User: The target is a YopT-type cysteine protease domain-containing protein from the Pseudomonas syringae group, possibly just one domain of it, and the binder is a nanobody.

Target sequence: TQPLKPPGIARMAQTVASDVAQAGRKHLLSLRFGNLQGHGIACSCEGDQFKLFDPHLGELHSSRSAAPQMLKALIDYYESLNYDVACVNEFRVS

Starting design: DVQLVESGGGLVQAGGSLRLSCAASGFTVLDYNMYWGRQAPGKGREWVSGIMRGVPIIAYASSVKGRFTISRDNAKNTLYLQMNNLKPEDTALYYCVKAYGGDSPGLFRLDPDDYWGQGTQVTVSS

Folding the sequences together gives this model.
Amino acid sequence: TQPLKPPGIARMAQTVASDVAQAGRKHLLSLRFGNLQGHGIACSCEGDQFKLFDPHLGELHSSRSAAPQMLKALIDYYESLNYDVACVNEFRVS
Amino acid sequence: DVQLVESGGGLVQAGGSLRLSCAASGFTVLDYNMYWGRQAPGKGREWVSGIMRGVPIIAYASSVKGRFTISRDNAKNTLYLQMNNLKPEDTALYYCVKAYGGDSPGLFRLDPDDYWGQGTQVTVSS
């Protein structure tokens, strides 16, 4: 049996941040919406600088420790537009 | 009373730089999402760059990425916009804005209830 999905946006953001906000890593993220559409985002972490590029919003910068808050802000934004974010798929590029 | 006083605008040649300042009073800048907006002649208001309350999470519109830098001096209760490599298309009245909501969407978009300063004019000649 599968465990229950994480219940909230904050938990999802924390989980993704723990994977992608590590120095030297680059990822592509896919926000998967409840309607099965996806939205692609690039991110990179270089030292203590975490950067994220969203084609709609532009470029976001934070420290590594603030990456969970940045990812939550991003997900909250799409939720405010009625895009129900069901999960975030991660694809490490480097 | 909430007050936002922008300064640092002016006339500059293309490729030049300007630093805008926004002195805030009546509230603590760190406690609110803050952003710079601009309005070019004959156009609507455009979100330029924002900084999240409490933490230094920063966002830039694609049109200014790599050229503009937003920053916040909490001790002076002041917001800044360093503008480098200015282009004629950057000509606009630039506003310091206190976002109404504390939530994340206020970081990334305009809201009718946002509090806007009076603005400072930036004119970039070719």
């Amino acid at each position: 049996t599968q465990p229950l999905k994480p219940p909230g946006i904050a938990r999802m953001a924390q989980t993704v941040a723990s994977d992608v906000a590590q120095a030297g890593r680059k990822h592509l993220l896919s926000l998967r919406f409840g309607n099965l559409q996806g939205h692609g985002i690039a991110c990179s972490c270089e030292g203590d600088q975490f950067k994220l590029f969203d084609p709609h919003l532009g470029e976001l910068h934070s420290s590594r420790s603030a990456a969970p808050q940045m990812l939550k802000a991003l997900i909250d934004y799409y939720e405010s537009l009625n895009y129900d974010v069901a999960c975030v798929n991660e694809f490490r590029v480097s | 009373d909430v007050q936002l006083v922008e300064s640092g605008g002016g006339l500059v040649q293309a490729g030049g730089s300007l630093r805008l300042s926004c002195a805030a009073s009546g509230f603590t800048v760190l406690d609110y999402n803050m952003y710079w907006g601009r309005q070019a002649p004959g156009k609507g208001r455009e979100w330029v760059s924002g900084i999240m309350r409490g933490v230094p999470i920063i966002a830039y519109a694609s049109s200014v990425k790599g050229r503009f830098t937003i920053s916040r001096d909490n001790a002076k209760n002041t917001l800044y916009l360093q503008m480098n490599n200015l282009k004629p298309e950057d000509t606009a009245l630039y506003y310091c804005v206190k976002a109404y909501g504390g939530d994340s969407p206020g970081l990334f978009r305009l809201d009718p209830d946002d509090y806007w300063g009076q603005g400072t004019q930036v004119t970039v000649s070719s």

How does the design sit on the target?

Reply: All structures and binding effects here are computed predictions, not measurements. Residues are numbered sequentially along each chain, not by an antibody scheme.

The binder's CDR2 region runs alongside a target strand, with backbone hydrogen bonds from Ile58 to target His61 and from framework Tyr60 to target Glu59. Binder Ala59 rests on target Leu60, while Val55 and Ile57 reach a neighboring helix. In CDR3, Ser104 and Pro105 lie along that helix, and Phe108 sits between helix and strand. Each variant is compared with the reference, the best design so far.

User: If we changed Phe108 to Met, should we expect the binder to improve?

Reply: No, expect a large decline. Phe108 contacts target Leu57, Leu60, Ala73 and Tyr77, whereas the Met variant has no reliable predicted pose. A flexible chain probably cannot fill this hydrophobic patch as a flat ring does.

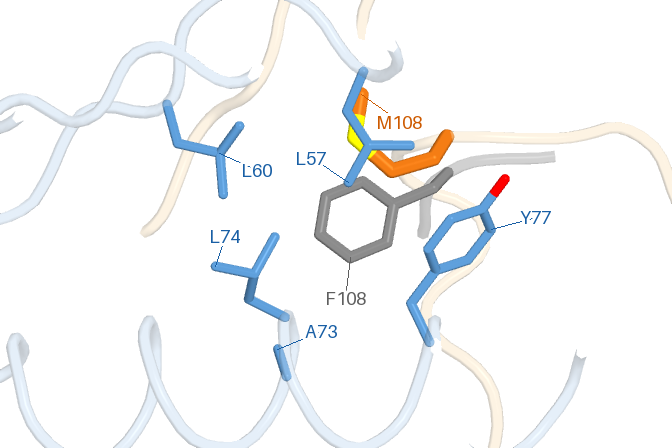
Phe108 to Met, laid onto the reference pose near target Leu57, Leu60, Ala73 and Tyr77, with the old side chain gray, the new one orange and target residues blue. In every panel, a dashed line is a polar contact in that particular model; the text goes by what most predictions agree on, which may be fewer bonds.

User: Should I expect Ser104 to Asn to boost binding?

Reply: No, expect a decline. Ser104 lies against Ala73 and Asp76 on the target helix. With Asn the binder's placement becomes uncertain, perhaps because the larger amide lacks room.

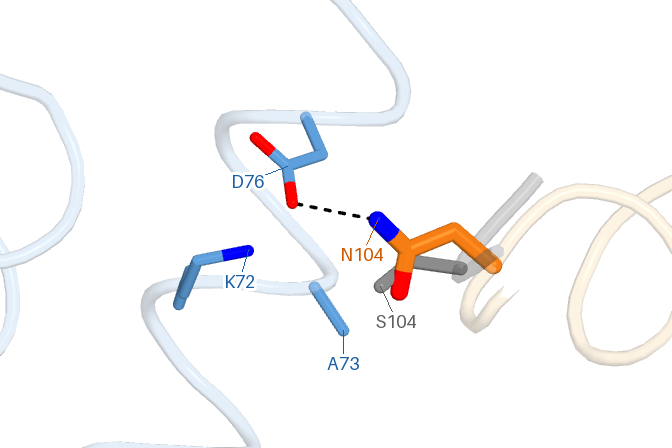
Ser104 to Asn beside target Lys72, Ala73 and Asp76.

User: Is the Ser104 to Leu variant expected to keep, gain or lose binding?

Reply: It is likely to lose binding. Again, no dependable pose emerges. Both a polar and a hydrophobic replacement fare worse, which points to size as the problem.

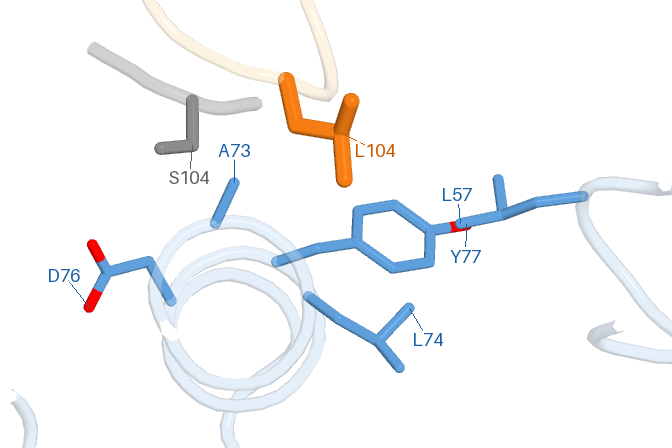
Ser104 to Leu near target Ala73, Asp76 and Tyr77.

User: If we introduced Pro56 to Asp, should we expect an improvement?

Reply: Yes, improvement is expected, and this becomes the reference. Either residue at this CDR2 position only grazes target His61 and Ser62, so contacts do not explain the gain. Removing proline's backbone constraint may help the loop settle.

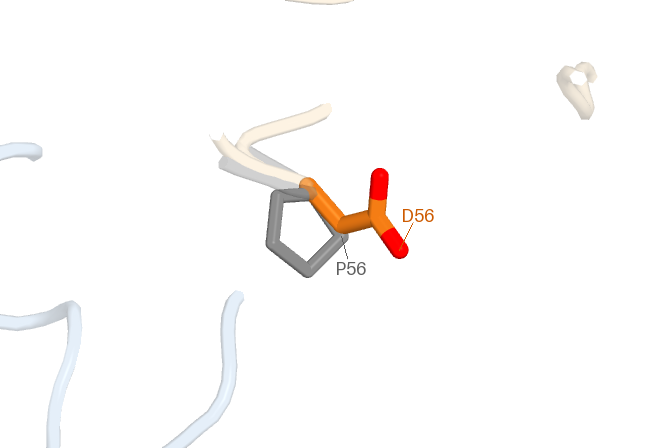
Pro56 to Asp, with no target residue close enough to be drawn.

User: Should I expect Arg109 to Trp to boost binding?

Reply: No, expect a steep decline. In the reference, Arg109 of CDR3 hydrogen-bonds to Ser80 on the target helix. Trp leaves the pose unresolved, and its rigid ring probably cannot mimic arginine's long polar reach.

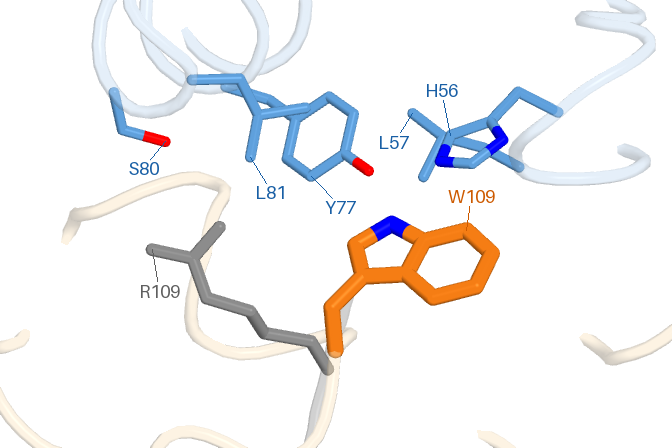
Arg109 to Trp near target Leu57, Tyr77, Ser80 and Leu81.

User: Would Met52 to Gln keep, gain or lose binding?

Reply: It is likely to lose a great deal. Met52 in CDR2 only brushes target Ala73, yet the Gln variant cannot be placed with confidence. So light a contact explains little, though Met may support the binding loops in a way a polar amide cannot.

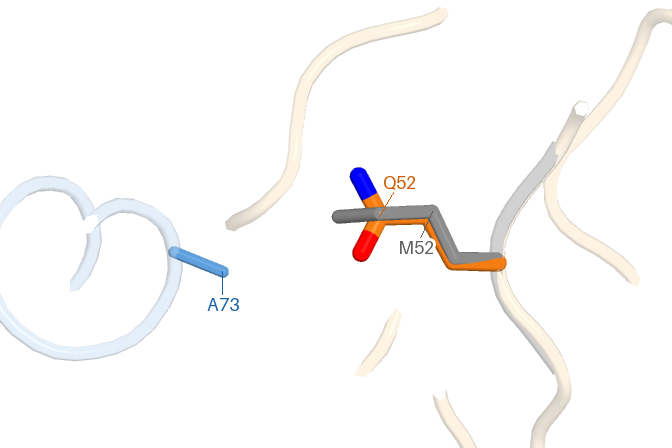
Met52 to Gln near target Ala73.

User: If we changed Ile58 to Thr, should the binder improve?

Reply: Yes, a large improvement is expected, and Thr58 joins Asp56 in the reference. Both Ile and Thr make the same backbone hydrogen bond to target His61, so the contacts leave the gain unexplained.

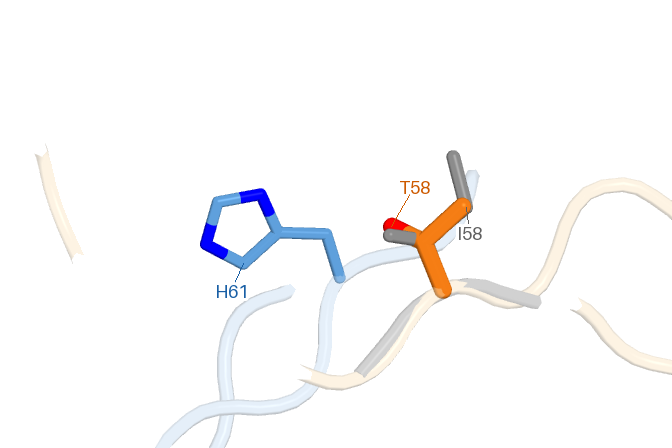
Ile58 to Thr beside target His61.

User: Should I expect Gly106 to Ser to boost binding?

Reply: Yes, a boost is likely, and Ser106 is carried forward. Neither residue touches the target consistently, and binder Ser104 even loses its hydrogen bond and packing with target Asp76. The benefit may be indirect, since serine allows CDR3 fewer conformations than glycine.

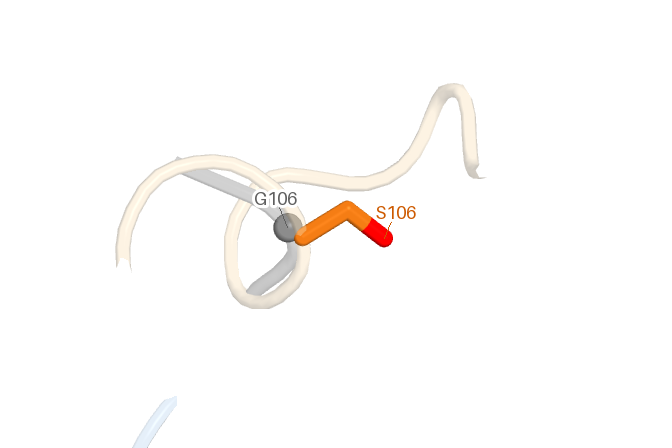
Gly106 to Ser, with no target residue within drawing range.

User: Is Ser104 to Gly expected to keep, gain or lose binding?

Reply: It is likely to keep it, and the reference retains Ser. Ser104 now rests only on target Ala73, which Gly just skims. The serine side chain appears to contribute little.

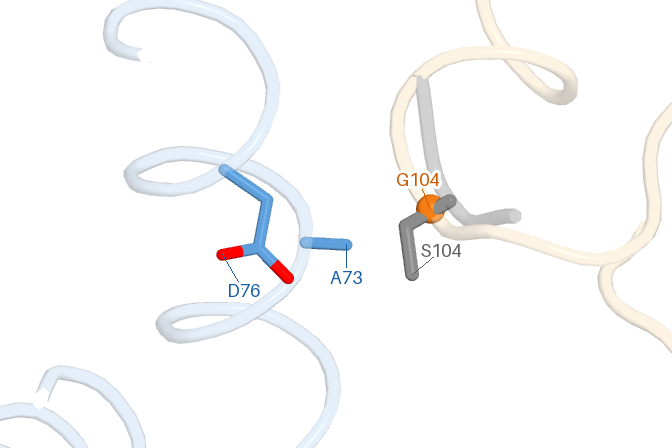
Ser104 to Gly beside target Ala73 and Asp76.

User: If we introduced Ile57 to Tyr, should we expect an improvement?

Reply: No, expect a large decline. Ile57 nestles against Ala66, Gln69 and Met70 on the target helix, while the Tyr variant yields no trustworthy pose. The ring is probably too bulky for a spot that suits a compact hydrophobic group.

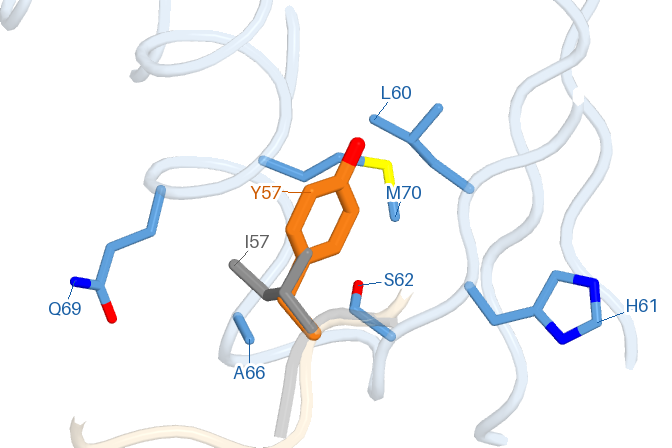
Ile57 to Tyr, laid onto the reference pose near target Ser62, Ala66, Gln69 and Met70.

User: Should I expect Asp111 to Tyr to boost binding?

Reply: No, expect a decline. Neither residue makes lasting target contact from this CDR3 position. However, binder Ser104 loses target Ala73, and binder Pro105 loses target Asp76 and Tyr77, suggesting that Asp111 helps hold the loop in shape.

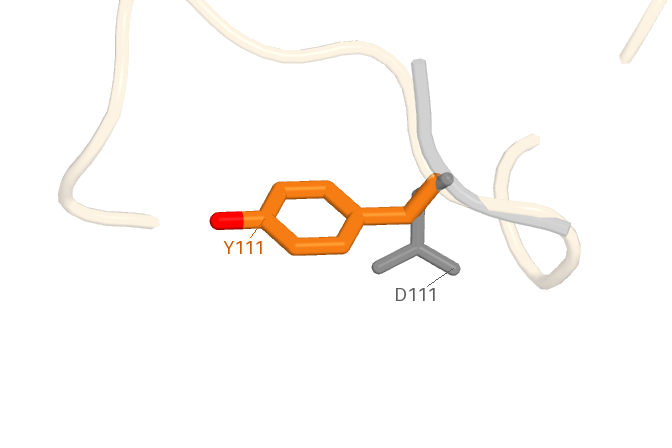
Asp111 to Tyr, with no target residue near enough to show.

User: Would the Phe108 to Val variant keep, gain or lose binding?

Reply: It is likely to lose heavily. Phe108 bridges target Leu57, Leu60 and Tyr77, and with Val there is no reliable pose. Val is hydrophobic but probably too short to span strand and helix.

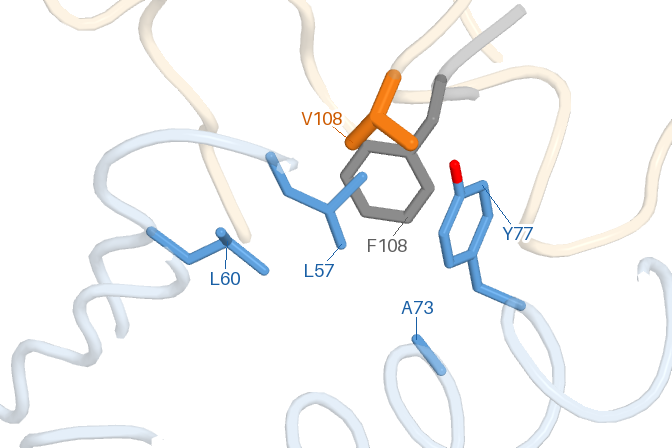
Phe108 to Val near target Leu57, Leu60, Ala73 and Tyr77.

User: If we changed Ser104 to Tyr, should the binder improve?

Reply: No, expect a decline. Tyr contacts target Ala73 just as Ser does, gaining no new partner for its bulk. With Asn and Leu also worse and Gly tolerated, this position seems to prefer small residues.

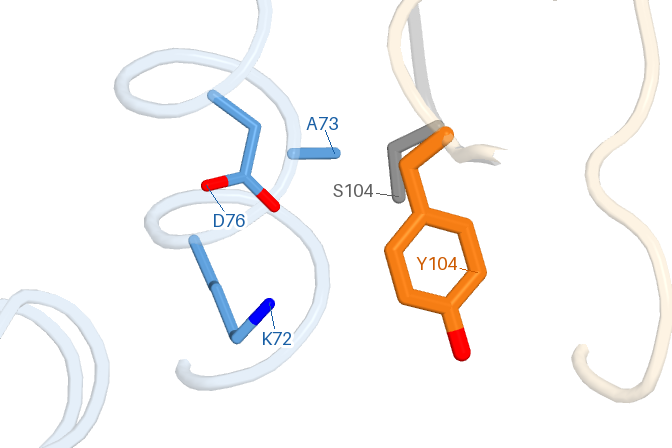
Ser104 to Tyr beside target Lys72, Ala73 and Asp76.

User: Should I expect Arg109 to His to boost binding?

Reply: No, expect a sharp decline. The hydrogen bond to target Ser80 disappears, His merely grazes target Tyr77, and binder Ser104 loses target Ala73. As with Trp, a ring seems a poor substitute for arginine's flexible chain and charged tip.

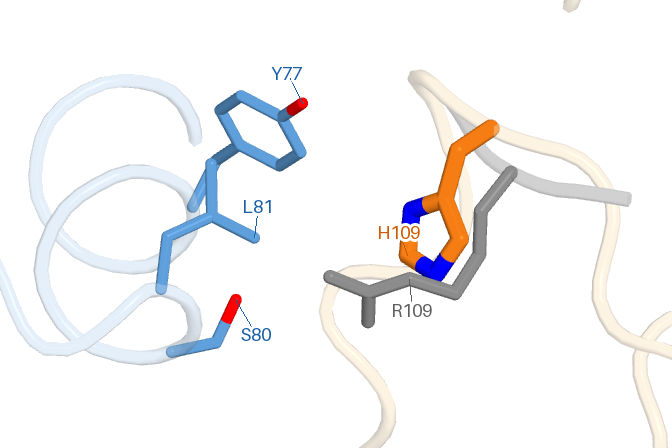
Arg109 to His near target Tyr77, Ser80 and Leu81.

User: Is Thr58 to Asn expected to keep, gain or lose binding?

Reply: It is likely to lose binding. The backbone hydrogen bond to target His61 persists, so contacts do not explain the drop. Asn generally favors strands less than Thr does, which may contribute.

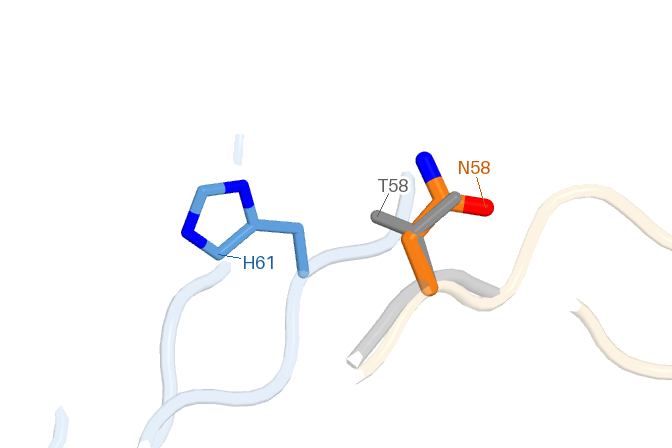
Thr58 to Asn beside target His61.

User: If we introduced Phe108 to Tyr, should we expect an improvement?

Reply: No, expect a large decline. Tyr still contacts target Leu57, Leu60 and Tyr77, but binder Ala59 loses target Leu60. The added hydroxyl may be hard to accommodate in this hydrophobic patch, disturbing the packing nearby.

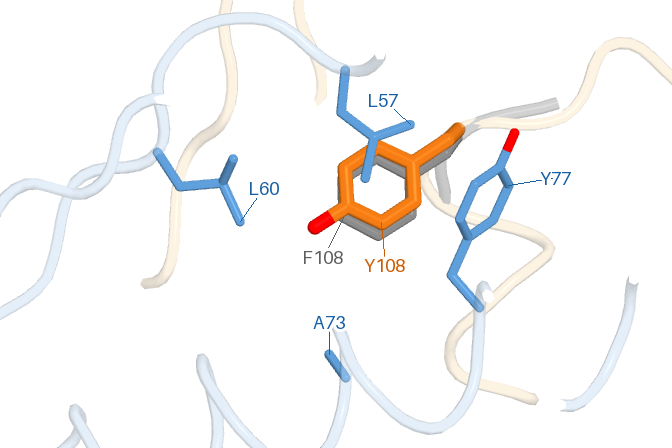
Phe108 to Tyr among target Leu57, Leu60, Ala73 and Tyr77.

User: Should I expect Thr58 to Leu to boost binding?

Reply: No, expect no meaningful change, so Thr stays. Leu keeps the backbone hydrogen bond and adds packing against target His61, without predicted benefit. Since Thr and Leu both outperform Ile and Asn, neither polarity nor branching alone explains this position.

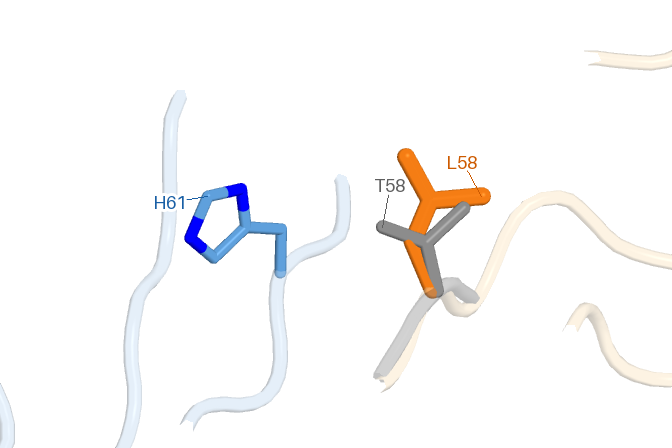
Thr58 to Leu beside target His61.

User: Would Ala59 to Phe keep, gain or lose binding?

Reply: It is likely to lose much of it. Phe contacts target Leu60 as Ala does, but binder Pro105 loses target Tyr77. The large ring may crowd the interface and displace CDR3.

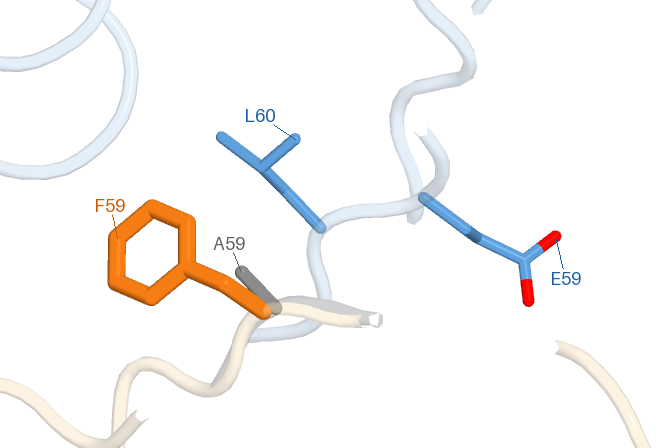
Ala59 to Phe beside target Glu59 and Leu60.

User: Which design is best overall, and what does this target want?

Reply: The best carries Pro56 to Asp, Ile58 to Thr and Gly106 to Ser. It is predicted to bind far better than the start, with a confidently modelled interface.

Final design: DVQLVESGGGLVQAGGSLRLSCAASGFTVLDYNMYWGRQAPGKGREWVSGIMRGVDITAYASSVKGRFTISRDNAKNTLYLQMNNLKPEDTALYYCVKAYGGDSPSLFRLDPDDYWGQGTQVTVSS

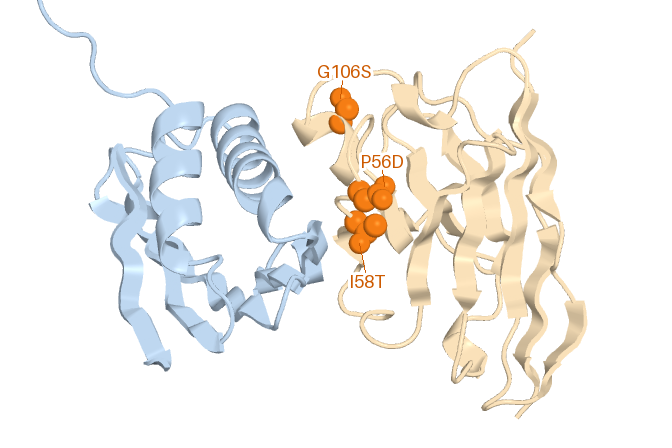
The whole final complex, with the target pale blue, the binder pale orange and the side chains changed from the start as orange spheres.

The predictions favor a binder that grips both strand and helix. Along the strand, binder Thr58 and Tyr60 make backbone hydrogen bonds to target His61 and Glu59, with Lys65 also against Glu59. Position 58 does best with Thr or Leu, and position 59 with small Ala against target Leu60.

Toward the helix, they favor compact, hydrophobic Ile57 against target Ala66, Gln69 and Met70, Ser or Gly at 104 beside target Ala73, and Arg109 reaching target Ser80. Pro105, never varied, lies on target Asp76, Tyr77 and Ser80. Between strand and helix, Phe108's plain aromatic ring suits target Leu57, Leu60 and Tyr77.

Away from close contact, the predictions favor Met52, Asp56, Ser106 and Asp111, possibly for loop shape. They argue against added bulk at 57, 59 and 104, rings at 109, and even conservative substitutions at 108.